# Designing a minibinder against TrbN

The target was the conjugal transfer protein TrbN, or possibly one domain of it.

Target sequence: MMRKRPQWLFIPLMCCAMQALADDFYAVRPADIDCVVQAAQRQGVPANVLLAISSKESGKNGQSVSNRNGTFDLGHFQINTTHWGPKGVFAAYPAITKSDVAWRGCYNAELAAWLLRQKLDENNGQDFWTRAANYHSRTRKFNDIYKKDLIPLAVKWGKYLERQRHARLVVSYQ

The site was a mostly helical surface with adjoining loops, approached by a 64-residue minibinder with two strands and two helices.

Starting binder: MSDDEYLVEDENGKPKFVPESSSPSASEQLYQLRKRFRKAGLSDEEIEQALEGFYESLLYREEV

All structures and effects on binding were computed, and none was measured.

At the start, binder L33, R36 and F54 gathered around target G44. Binder R36 also formed a salt bridge with target D121, while binder L42 and A50 rested against target F128.

## Helix ends and strands

R61N replaced an arginine near the end of the binder's second helix that lay against target Q41 and hydrogen-bonded to it. The edit was predicted to improve binding and was kept. Asparagine preserved the hydrogen bond and added contact with target Q38, although binder E46 lost contact with target D127. A short, neutral amide may have suited these glutamines better than a long, charged chain.

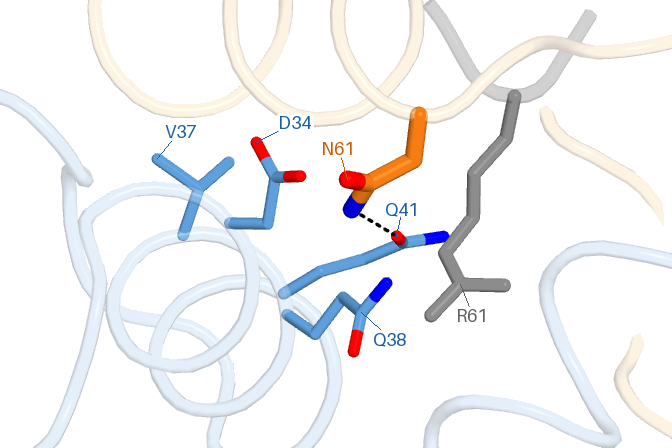
R61N near target D34, V37, Q38 and Q41, with the old binder laid onto the new pose, the old side chain gray, the new one orange and target residues blue. In every panel, a dashed line is a polar contact in that particular model; only those that persist from model to model count as bonds in the text.

A40S changed a first-helix alanine that touched target D121 and hydrogen-bonded through its backbone to target R131. With it, predicted binding fell below that of the best design so far. Serine kept both contacts and added a hydrogen bond to R131, and binder E46 regained target D127. The extra bond perhaps did not repay the cost of stripping water from a hydroxyl.

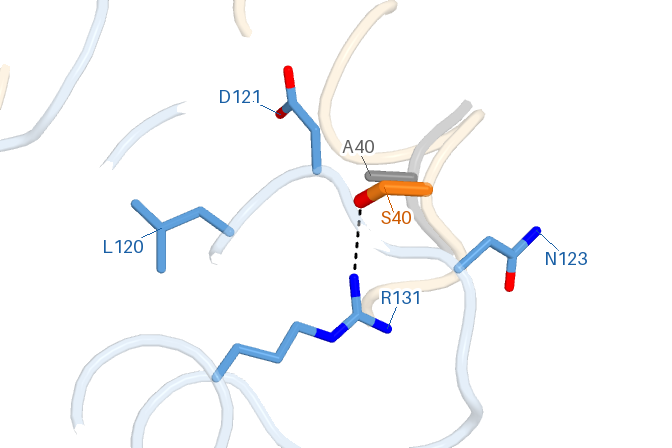
A40S beside target L120, D121, N123 and R131.

V8L lengthened a first-strand valine that had no steady target contact. The variant was modelled as a far weaker binder. It could not be placed reliably on TrbN, so contacts offered no explanation. Valine favors strands and may have supported the binder's own fold.

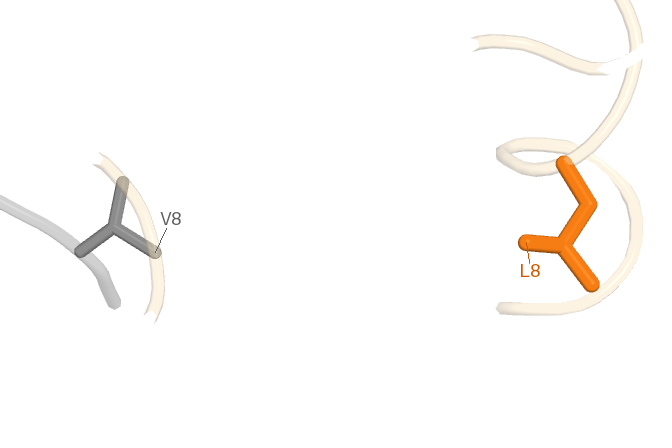
V8L laid onto the earlier design's pose, with no target residue close enough to draw.

K16R/L59E altered a second-strand lysine without a steady partner and a second-helix leucine that lay against target R165 and made a backbone hydrogen bond to target R168. The calculation suggested much poorer binding. Neither new residue held a target contact, the binder shifted, and its F54 lost target Q41 and G44 while its E46 stopped packing against target F128. Losing the leucine was a plausible cause, but the edits were not separated.

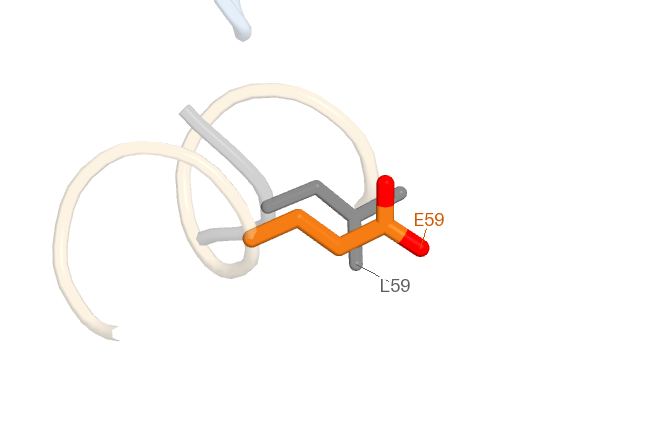
L59E with the old binder laid onto the new pose and no target residue close enough to draw.

## Helix faces and nearby loops

L33Q put an amide in place of the first-helix leucine resting on target G44. The prediction was a large step back from the best design so far. No dependable bound arrangement emerged. Glycine leaves its backbone open to close packing, and leucine probably covered it better than polar glutamine could.

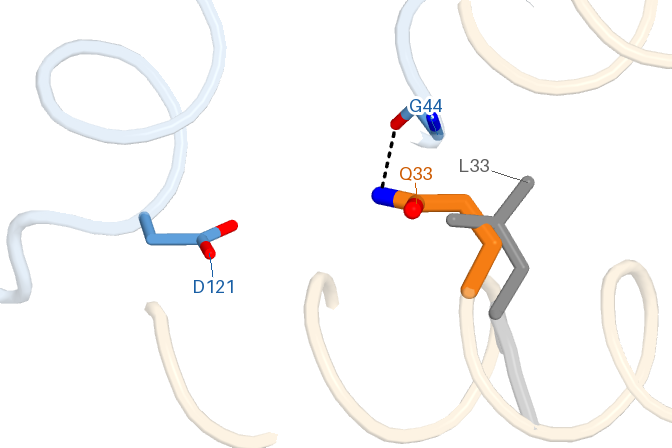
L33Q beside target G44 and D121.

S57T added a methyl group to a second-helix serine that grazed target V37, Q41 and A47. It sharply weakened predicted binding. The binder's placement became uncertain, possibly because a side chain branched so near the backbone crowded the target or strained the helix.

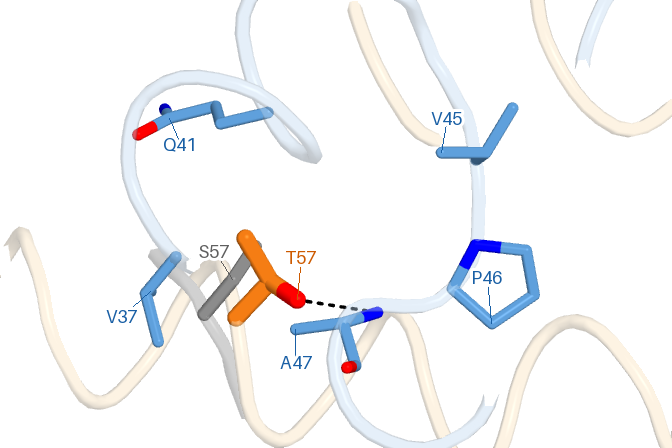
S57T among target V37, Q41, V45, P46 and A47.

E56L replaced a second-helix glutamate that formed a salt bridge with target R165. Carrying it, the binder was expected to bind better, and the edit joined R61N. Leucine settled against target G158, L161 and E162. Covering this partly nonpolar helix face was probably worth more than the salt bridge, and removing a negative charge near E162 may also have helped.

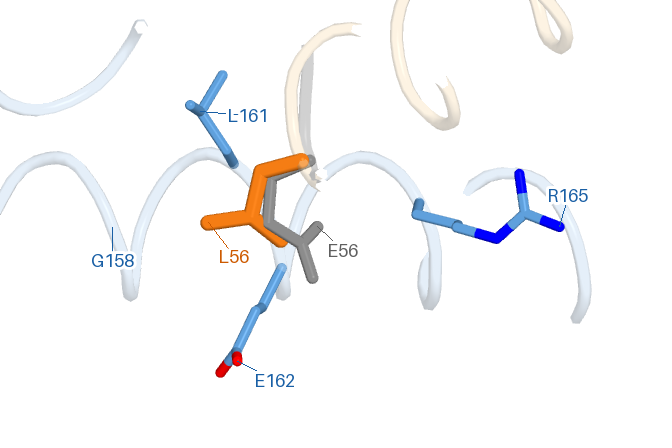
E56L beside target G158, L161, E162 and R165.

G41N changed the glycine between the binder's helices, which brushed target N123 and R131. The variant was predicted to bind about as well as the best design so far and was not kept. Asparagine made the same faint contacts, suggesting that its side chain had little to grip. Elsewhere, binder D10 lost a hydrogen bond to target Y93.

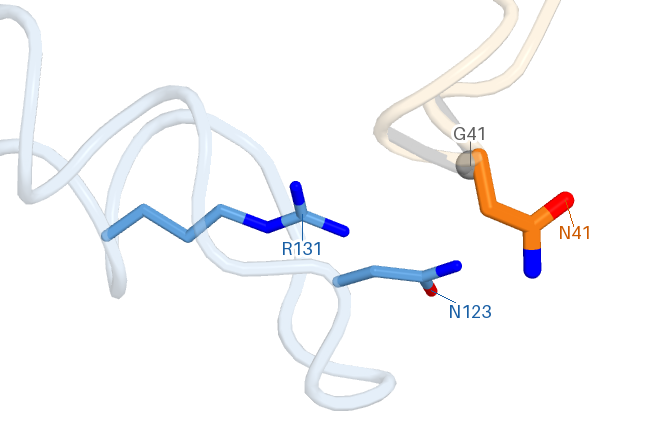
G41N near target N123 and R131.

E20F/S57A changed a loop glutamate with no steady target contact and the serine skimming target V37, Q41 and A47. Modelling suggested better binding, and both edits were carried forward. Binder F20 lay against target R42, while A57 kept the serine's light contacts. Binder R36 gained a hydrogen bond to the backbone of target Q43, though binder E9 lost its bond to target W114 and binder F17 left target E110. An aromatic ring can stack on arginine, and alanine is small and favors helices, so either edit could have helped.

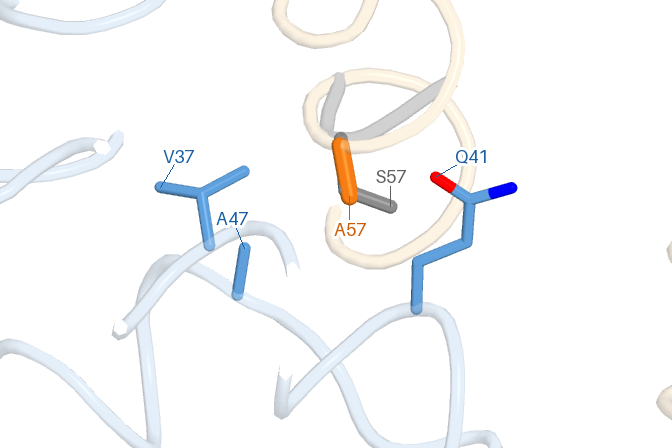
S57A beside target V37, Q41 and A47.

## Around target Q41 and G44

S23I/F54L replaced a loop serine that only brushed target Q41 and the second-helix phenylalanine covering target Q41 and G44. The computed result was a steep regression from the best design so far. No reliable complex was obtained, and this design alone could not show which edit was responsible.

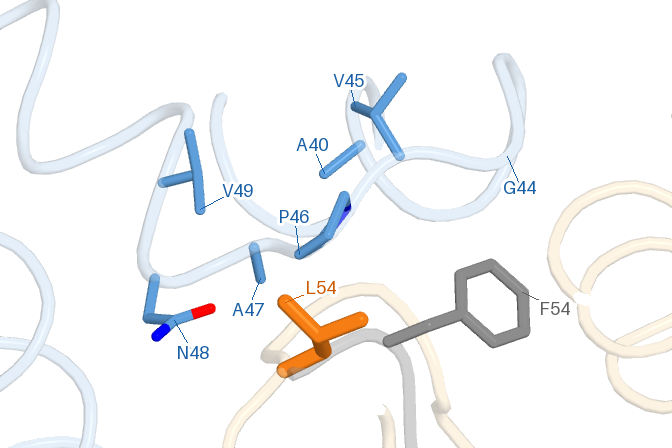
F54L laid onto the earlier design's pose, near target A40 and G44 through V49.

F54L was then made alone, removing the same ring from target Q41 and G44. It greatly weakened predicted binding. Again the binder had no settled placement, so this edit was enough without S23I. A flat ring probably covered the surface around the glycine in a way that branched leucine could not.

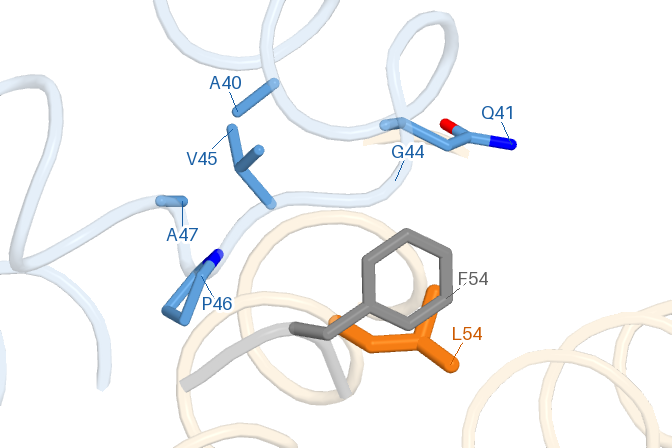
F54L laid onto the earlier design's pose, near target A40, Q41 and G44 through A47.

L58I swapped a second-helix leucine lying against target Q41 for its isomer. The binder was essentially unchanged in predicted binding, and leucine stayed. Isoleucine still met Q41, while binder N61 reached target V37 and binder E63 reached target R168. The position seemed to accept either shape, and the added contacts brought no clear benefit.

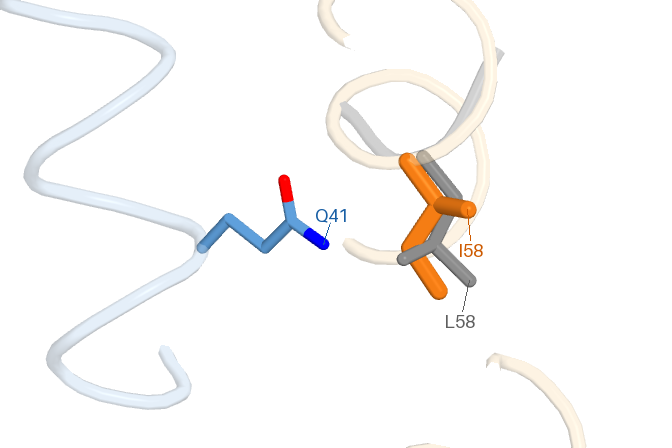
L58I beside target Q41.

K14W/F54L changed a second-strand lysine resting on target Y93, along with the ring over target Q41 and G44. The variant was modelled as a much weaker binder. Its position on TrbN was unresolved. Because F54L had done the same alone, the tryptophan's effect remained unknown.

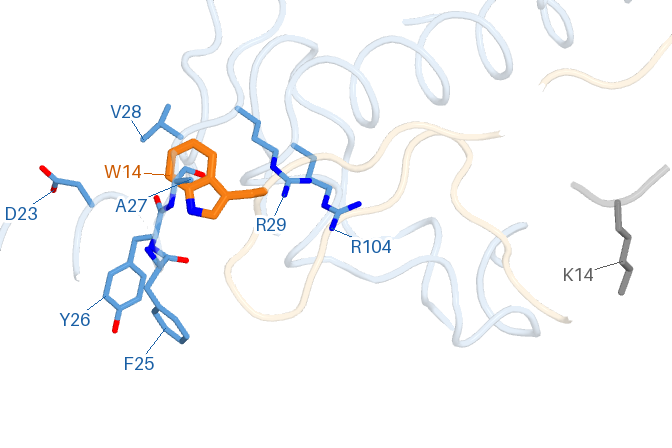
K14W laid onto the earlier design's pose, near target D23, F25 through R29, and R104.

L42F/F54L combined the same change over target Q41 and G44 with an edit to the loop leucine touching target F128 and R131. The calculation pointed to far poorer binding. Binder F42 kept both partners and added target L120, but L54 held only Q41. Binder R36 lost its bond to target Q43, and binder E46 left target D127. Any benefit at position 42 apparently could not replace the ring at 54.

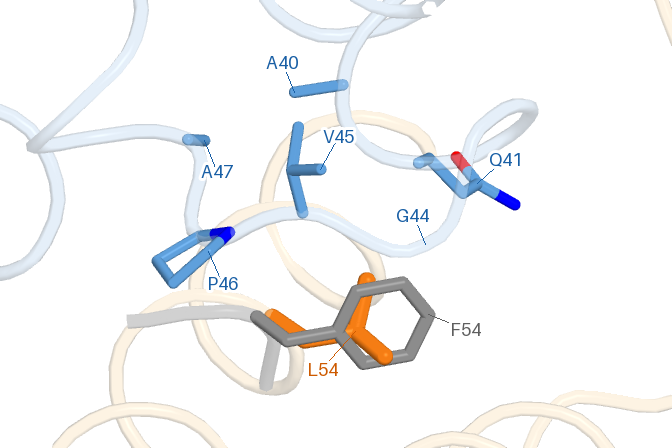
F54L beside target A40, Q41 and G44 through A47.

## The flanks near target R168 and R131

V64Q changed the binder's terminal valine, which had no lasting target contact. The prediction showed no real change from the best design so far, and the edit was left out. Glutamine grazed target D34 and R168, binder N61 gained target V37, and binder A50 lost target F128. The chain end was probably too exposed to matter much.

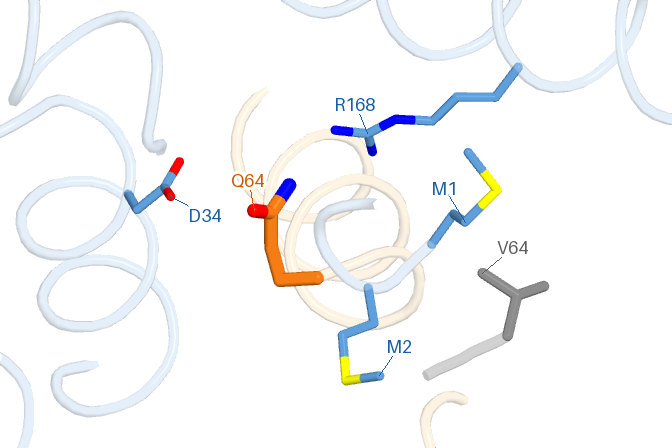
V64Q near target M1, M2, D34 and R168, with the old binder laid onto the new pose.

A40M enlarged the first-helix alanine that touched target D121 and bonded through its backbone to target R131. It severely weakened predicted binding. Methionine kept the backbone bond but lay against target L120 and F128, and the binder shifted. Binder R36 and F37 gained packing around target G44, but R36 lost its bond to target Q43 and its packing against D121, and binder K39 lost its bond to target N123. The extra bulk probably pushed the helix out of place.

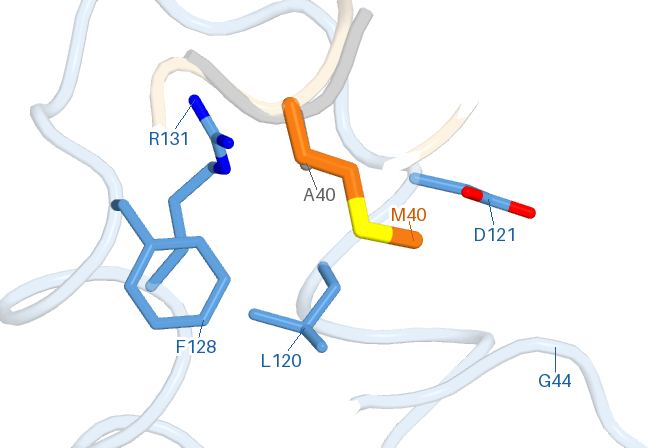
A40M near target G44, L120, D121, F128 and R131, with the old binder laid onto the new pose.

## The whole interface

The best design overall carried E20F/E56L/S57A/R61N and was predicted to bind far better than the start.

Final binder: MSDDEYLVEDENGKPKFVPFSSSPSASEQLYQLRKRFRKAGLSDEEIEQALEGFYLALLYNEEV

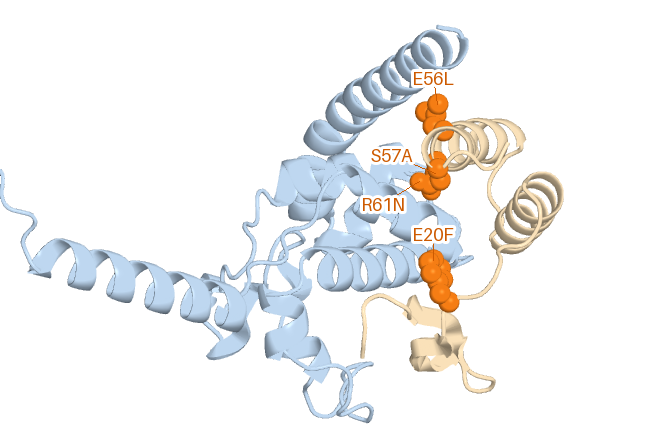
The final complex, with the target pale blue, the binder pale orange and the side chains of E20F/E56L/S57A/R61N as orange spheres.

The predictions favored a binder that covered target G44 with an aromatic ring at position 54 and a nonpolar leucine at 33. Beside them, binder R36 bonded to the target's backbone and to its D121. Binder L7, P15, F17 and Y60 extended the interface, although, like R36, they were never edited.

Along the binder's second helix, the predictions preferred leucine at 56 against target L161 and a short amide at 61 by target Q38 and Q41. Small residues suited binder positions 40 and 57, with alanine the best tried at 40. Binder F20 and A57 were supported only as a pair, while positions 41, 58 and 64 tolerated the edits tried.

The models argued against shrinking binder F54 to leucine, making L33 polar, adding bulk at 40 or 57, disturbing V8, and the K16R/L59E pair. Close fit appeared to count for more than an added hydrogen bond or a retained salt bridge.